Nanobody substitutions at the TusB surface

A tyrosine on one helix marks this site on TusB, a bacterial sulfurtransferase. Around it lie hydrophobic side chains, a pair of acidic residues and a strand near the C terminus. The binder is a 118-residue nanobody, and each design below is compared with the incumbent, the best design up to that point. All structures and effects on binding are computed estimates that no experiment has checked.

Target sequence: MLHTVNKSPTESDKLETCLRFTQAGHAVLLIENAVYAALAESAMAGQWPDKSSGITVYVLTPDLAARGLLGRDLHPDIRQIDYPGFVRLVTENDVVQSW

Starting nanobody: QVQLVESGGGLVQPGGSLRLSCAASGFTFSSFWMNWYRQVPGQGLEWVTSILTDGTTYYADSVKGRFTVSRDNPKSTVSLQMNSLKPEDTGVYYCMALNYSRAANKHWGQGTQVTVSS

Predicted complex (target, then binder):
Amino acid sequence: MLHTVNKSPTESDKLETCLRFTQAGHAVLLIENAVYAALAESAMAGQWPDKSSGITVYVLTPDLAARGLLGRDLHPDIRQIDYPGFVRLVTENDVVQSW
Amino acid sequence: QVQLVESGGGLVQPGGSLRLSCAASGFTFSSFWMNWYRQVPGQGLEWVTSILTDGTTYYADSVKGRFTVSRDNPKSTVSLQMNSLKPEDTGVYYCMALNYSRAANKHWGQGTQVTVSS
């Protein structure tokens, strides 16, 4: 299952709510303004799933670029993906939830 | 109501060309990324190419330089020009429409057969 989140933690509680519904084998993708949550200094510190959870968190690199964030430190367990990677995630996950 | 219909498949010799088309209806075509996939018998679904809403294109390495994707927003169509076809290009080709902001809103066509054989 793939979850997509497009709002930052300062705009809504959607990311926090999304993380409560994740399970092992799920993927979370941060797009649009949600990419601010991927910054190492974000308010999300300590709220991300650990590596043993079986949950993978991605951030869309083009959305980081559009916001001038490519040079910023990101949370170490969040993986960057490009547009082809996004298309692949959507294909690999029969169920997609858009938050 | 959402409908994607692929056409243009057929039998062609190695080195030949085909042009696939996908006619879309029931959604705002210009707001969707359009994608081509292929299913090779006995293998999984393989991503072939994408064309984004701004016209930016991406290709799988196996087809780069041989295939060209294009879109015509007024006609709600996406096309795939396939040149220098090889036997390994044989498969069922599907188009897929994807809403970037709401990826749960994805739609698949029913496919068109492409056979490359001498």

Numbering runs sequentially along each chain, with no antibody scheme. The tyrosine is target Tyr83, on the same helix as Pro84, Phe86, Val87, Val90 and Thr91. The nanobody meets this helix with its CDRs and framework, while CDR3 also reaches target Glu32, Asp63, Val96 and Ser98.

1. Tryptophan in place of Tyr100, in CDR3, is predicted to impair binding severely. The tyrosine lies against target Ile31, Glu32, Leu60 and Phe86 and hydrogen-bonds to Asp63. The variant has no reliable modeled pose, but a wider ring without the hydroxyl may suit neither the space nor the acidic partner. The starting design stays.

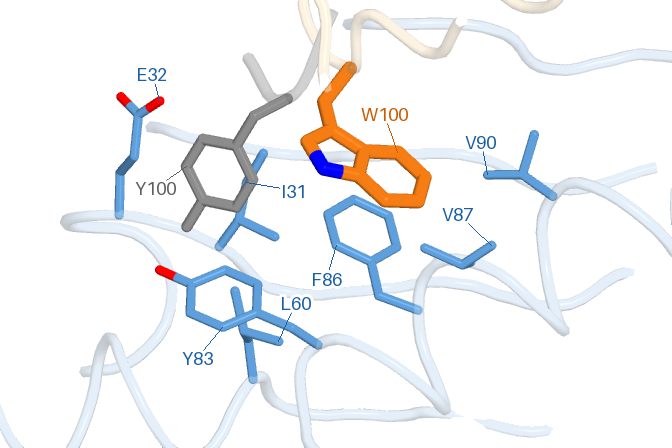
Tryptophan in place of Tyr100 near target Ile31, Glu32, Leu60 and Phe86, with the old side chain gray, the new one orange and target residues blue. These views use one predicted model apiece and draw its polar contacts as dashes; the text goes by what most predictions agree on, which may be fewer bonds.

2. With leucine in place of Ala104, also in CDR3, predicted binding is weaker. The alanine touches target Val96, and its backbone hydrogen-bonds to Ser98. The leucine design cannot be placed with confidence and is dropped. A backbone held so close to the target strand may leave little room for a larger side chain.

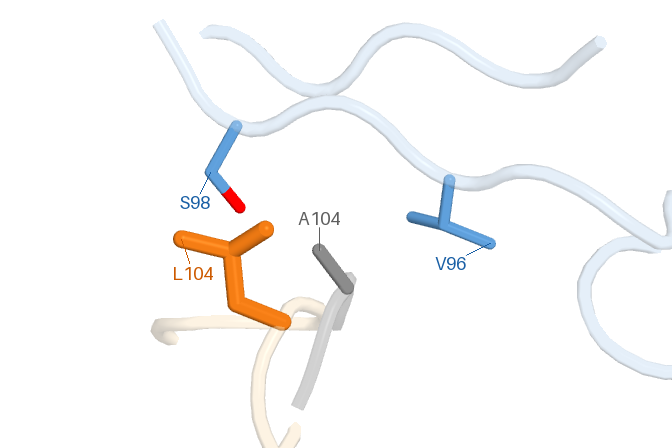
Leucine in place of Ala104, with target Val96 and Ser98.

3. Proline in place of Ala103, in CDR3, is predicted to improve binding. The alanine touches target Phe86 and makes a backbone hydrogen bond to Ser98. Proline loses that bond but keeps Phe86 and adds Thr4 and Val96, while binder Leu98 gains contact with Phe86. Broader packing and a stiffer loop plausibly outweigh the lost bond. This design becomes the incumbent.

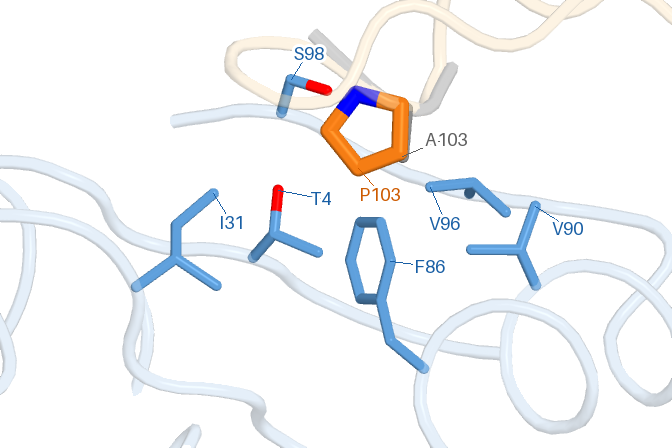
Proline in place of Ala103, with target Thr4, Phe86, Val96 and Ser98.

4. Tryptophan in place of Tyr100, now alongside Pro103, makes predicted binding much weaker. The tyrosine here rests on target Glu32, Leu60 and Phe86 and still bonds to Asp63, whereas tryptophan again yields no dependable pose. The proline apparently does not help the loop accommodate the larger ring, and the incumbent stands.

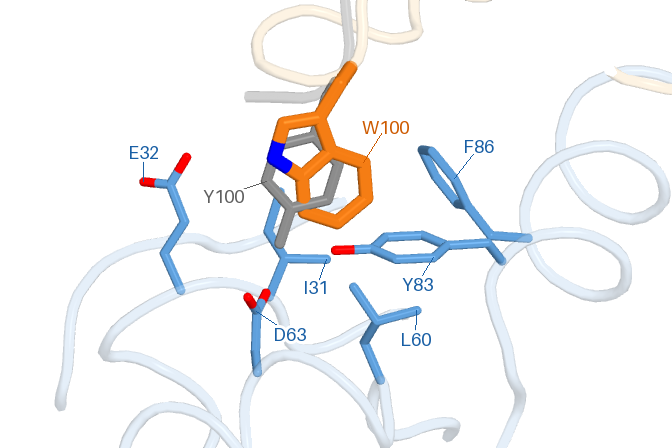
Tryptophan in place of Tyr100 in the Pro103 background, with target Glu32, Leu60, Asp63 and Phe86.

5. Tyrosine in place of Ser50, in CDR2, together with isoleucine in place of Tyr100, is predicted to impair binding greatly. Ser50 only grazes target Val87, while the new tyrosine sits against Pro84 and Val87, and binder Pro103 picks up target Val90. Isoleucine, however, retains only Phe86, giving up Glu32, Leu60 and the Asp63 hydrogen bond. That loss is a plausible cause, but either substitution could contribute. Neither is kept.

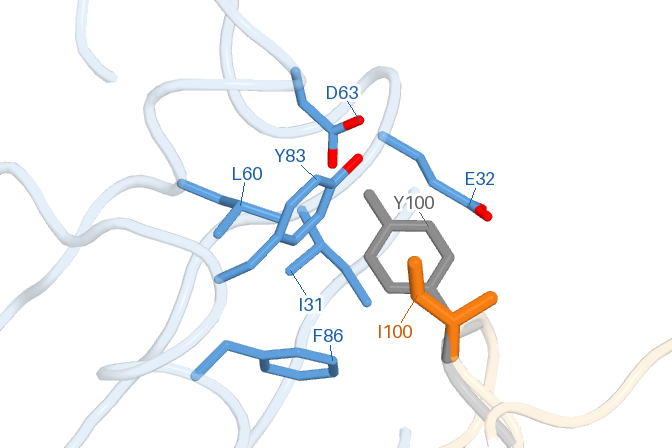
Isoleucine in place of Tyr100, with target Glu32, Leu60, Asp63 and Phe86.

6. Glycine in place of Pro103 leaves predicted binding far weaker. Proline contacts target Thr4, Phe86 and Val96, and no trustworthy pose emerges without it. Glycine has no side chain to pack and frees the backbone, so both fit and loop shape probably suffer. Proline stays.

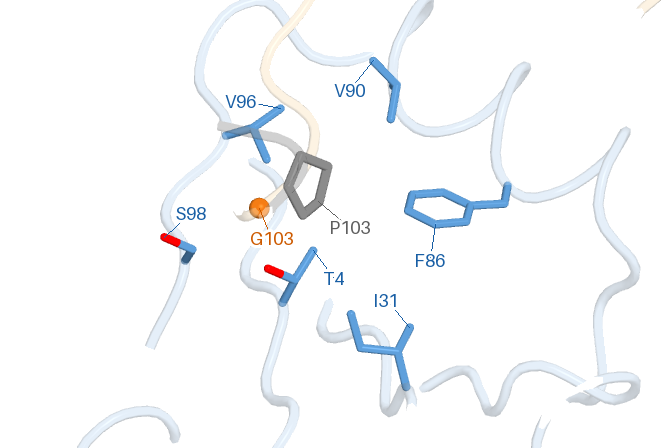
Glycine in place of Pro103, with target Thr4, Phe86 and Val96.

7. Phenylalanine in place of Tyr100, combined with valine in place of Ala104, is predicted to impair binding sharply. Phenylalanine touches target Leu60, Tyr83 and Phe86 but loses Glu32 and the Asp63 bond. Valine keeps target Val96 but loses the backbone bond to Ser98. Binder Tyr37 and Leu98 gain target Val87, and binder Trp47 gains Pro84, yet this extra packing does not seem to compensate. Since each substitution costs a hydrogen bond, neither can take the blame alone. Both are discarded.

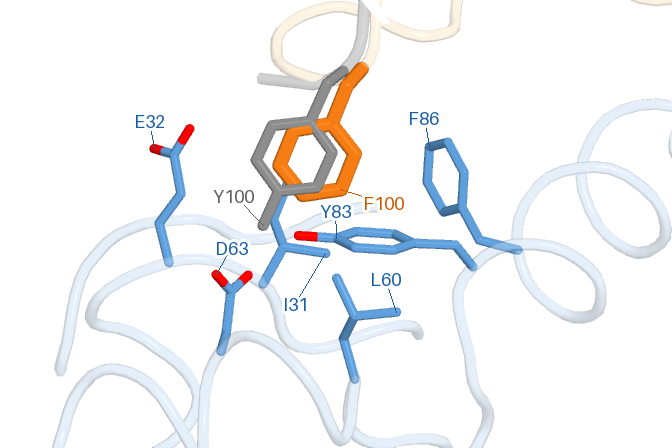
Phenylalanine in place of Tyr100, with target Glu32, Leu60, Asp63, Tyr83 and Phe86.

8. Asparagine in place of Trp33, in CDR1, along with serine in place of Ala104, gives stronger predicted binding. Tryptophan covers target Tyr83, Phe86 and Val87, whereas asparagine touches only Tyr83 and hydrogen-bonds to it. Binder Asn35 now also bonds to that tyrosine, and binder Ser50 settles against it. Binder Trp47 reaches target Pro84, though Pro103 loses target Val96.

At position 104, serine preserves the contact with target Val96 and the backbone bond to Ser98, and adds a side-chain bond to Ser98. Both substitutions supply a compact polar group beside a target hydroxyl, which may explain the gain, but their shares cannot be separated. The pair enters the incumbent.

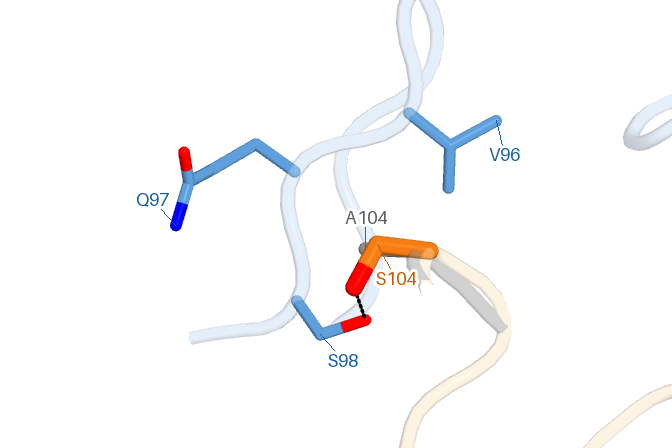
Serine in place of Ala104, with target Val96, Gln97 and Ser98.

9. Tyrosine in place of Ser104 is predicted to impair binding heavily. Serine fits against target Val96 and bonds to Ser98, while the tyrosine design has no credible pose. It retains a hydroxyl, but on a long, bulky side chain, so, as with leucine, crowding is the likely problem. Serine is retained.

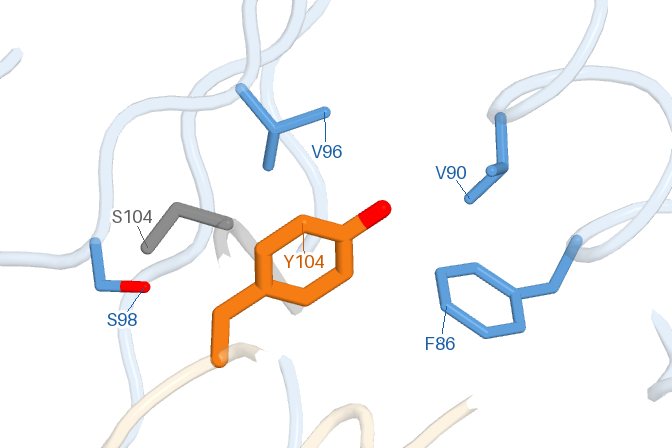
Tyrosine in place of Ser104, with target Val90, Val96 and Ser98.

10. With leucine in place of Ser101, in CDR3, predicted binding is much weaker. Serine hydrogen-bonds to target Glu32, which leucine can only lean against. Binder Asn35 loses its bond to target Tyr83, and binder Tyr100 trades packing on Asp63 and Tyr83 for Ile31. Pro103 regains target Val96. Replacing a carboxylate's polar partner with hydrocarbon is probably costly in itself and seems to unsettle the neighbors. The incumbent is unchanged.

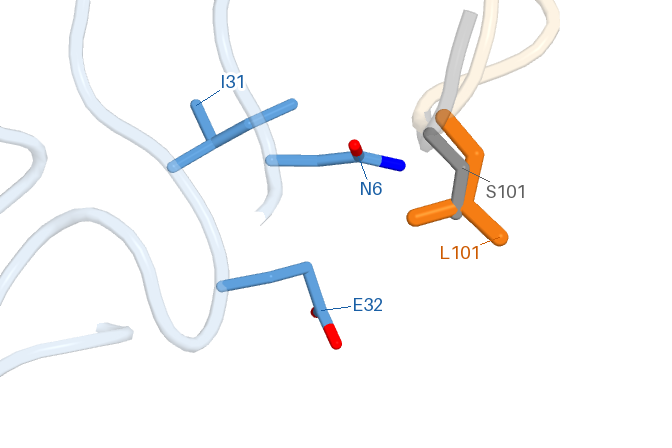
Leucine in place of Ser101, with target Asn6, Ile31 and Glu32.

11. Histidine in place of Lys106, in CDR3, is predicted to improve binding. Lysine touches target Val90 and hydrogen-bonds to the backbone of Val90 and Asn93. Histidine forgoes those bonds and lies against both Val90 and Val96, while binder Asn35 gains contact with target Val87. A compact ring may suit these valines better than a flexible, charged chain. Histidine is carried forward.

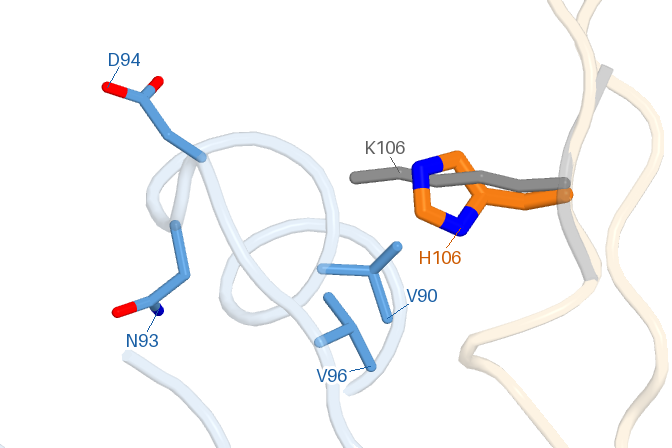
Histidine in place of Lys106, with target Val90, Asn93 and Val96.

12. Tryptophan in place of Pro103 makes predicted binding far weaker. In the incumbent, proline nestles against target Thr4, Ile31 and Phe86. The tryptophan design's pose is too uncertain to read contacts from, but the indole is probably too large, and proline's restraint on the loop is gone. Proline remains.

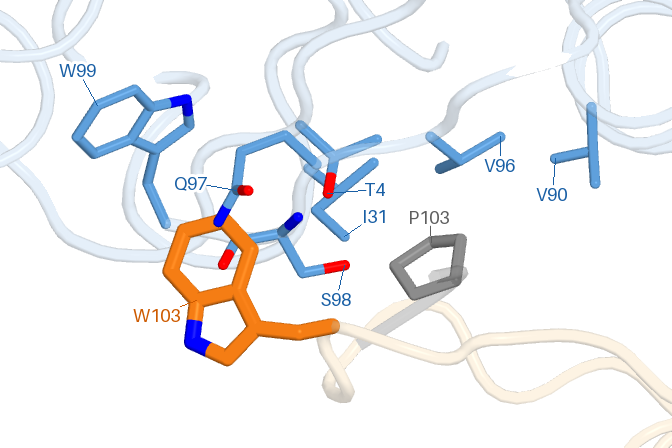
Tryptophan in place of Pro103, laid onto the earlier design's pose, with target Thr4, Ile31, Val96 and Ser98.

13. Alanine in place of Tyr58, in CDR2, is predicted to impair binding severely. The tyrosine lies against target Tyr83 and Pro84, and the alanine design finds no convincing pose. Aromatic rings pack well with both tyrosine and proline, and a methyl group presumably cannot cover that surface. Tyr58 is kept.

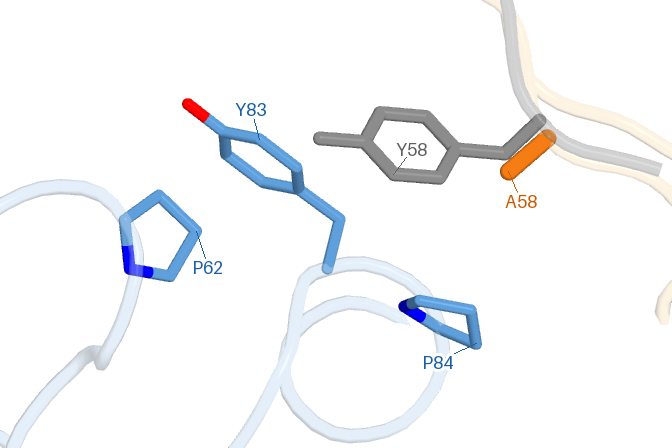
Alanine in place of Tyr58, with target Pro62, Tyr83 and Pro84.

14. For tyrosine in place of Ser50, this time alone, predicted binding is much weaker. Serine touches target Tyr83, and the new ring touches both Tyr83 and Val87. However, binder Asn33 loses contact with Tyr83, and neither it nor Asn35 bonds to that residue any longer. The added bulk appears to disrupt this polar arrangement, so serine stays.

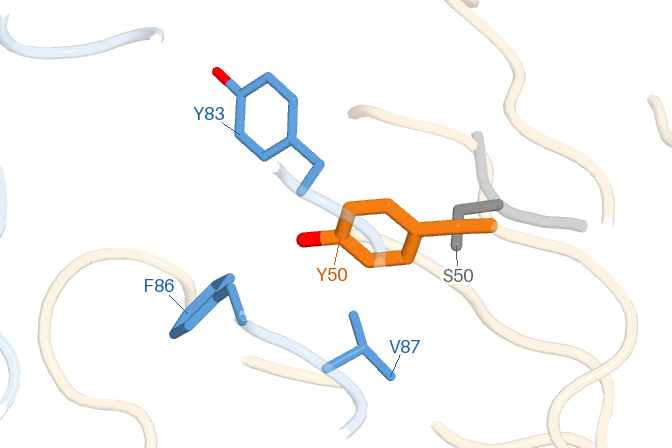
Tyrosine in place of Ser50, with target Tyr83, Phe86 and Val87.

15. Leucine in place of Tyr100 is predicted to impair binding greatly. Tyrosine spans target Glu32, Leu60, Asp63, Tyr83 and Phe86, whereas leucine reaches only the last two and cannot bond to Asp63. Every replacement tried here lacks the hydroxyl, which suggests that hydrophobic bulk alone is not enough. The incumbent holds.

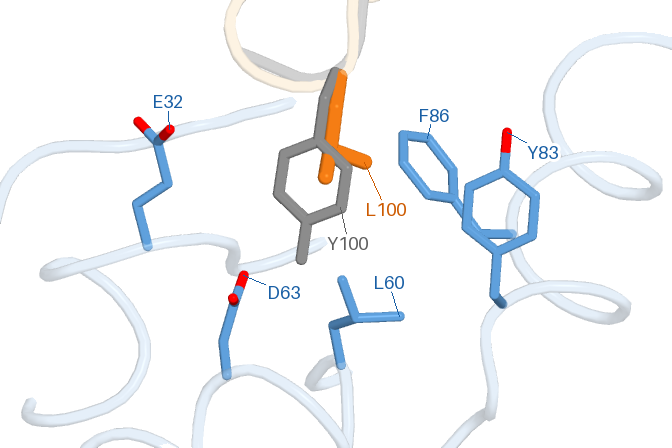
Leucine in place of Tyr100, with target Glu32, Leu60, Asp63, Tyr83 and Phe86.

16. Leucine in place of Asn33 gives weaker predicted binding. Asparagine touches and hydrogen-bonds to target Tyr83, while leucine contacts Phe86 instead. Binder Leu98 gains target Val87, but binder Asn35 loses its bond to Tyr83 and Ser50 loses its contact there. As the two side chains are similar in size, the amide probably accounts for the difference. Asparagine is retained.

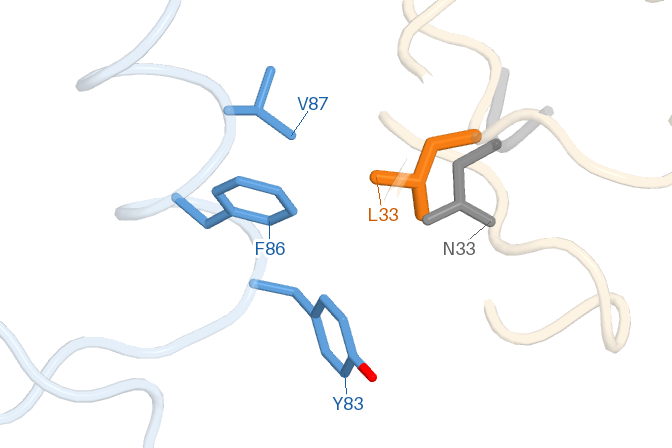
Leucine in place of Asn33, with target Tyr83, Phe86 and Val87.

The best overall is design 11, which carries Asn33, Pro103, Ser104 and His106. Its interface is modeled with confidence, and its predicted binding is much stronger than that of the starting nanobody.

Final nanobody: QVQLVESGGGLVQPGGSLRLSCAASGFTFSSFNMNWYRQVPGQGLEWVTSILTDGTTYYADSVKGRFTVSRDNPKSTVSLQMNSLKPEDTGVYYCMALNYSRPSNHHWGQGTQVTVSS

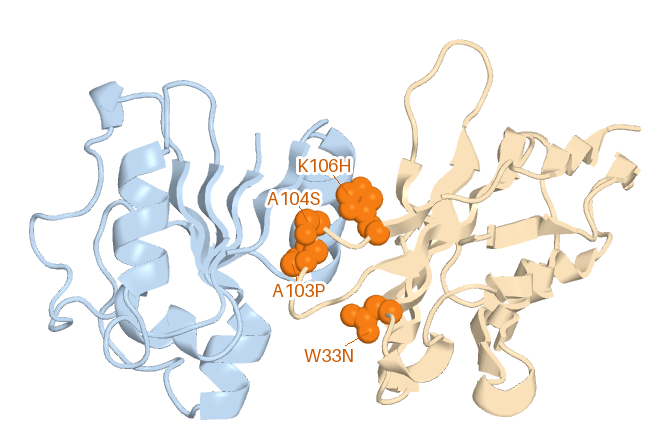
The whole final complex, with the target pale blue, the binder pale orange and the side chains that differ from the start shown as orange spheres.

Along the target helix, the predictions favor a mix of polar and aromatic partners. Target Tyr83 takes hydrogen bonds from binder Asn33 and Asn35, with a small residue at binder position 50 leaving them room and an aromatic ring at 58 covering Tyr83 and Pro84. Binder Tyr37, Trp47, Leu98 and Trp108 also contact the helix, though they are never varied.

In CDR3, the predictions favor tyrosine at 100 to bridge target Phe86, Leu60 and Asp63, and serine at 101 to bond to Glu32. They prefer proline at 103 against target Thr4, Ile31 and Phe86, a small side chain such as serine at 104 beside Ser98, and histidine at 106 over Val90 and Val96. They disfavor bulk at binder positions 50, 103 and 104, stripping the side chain from 58 or 103, and trading the polar groups at 33, 100 or 101 for hydrocarbon.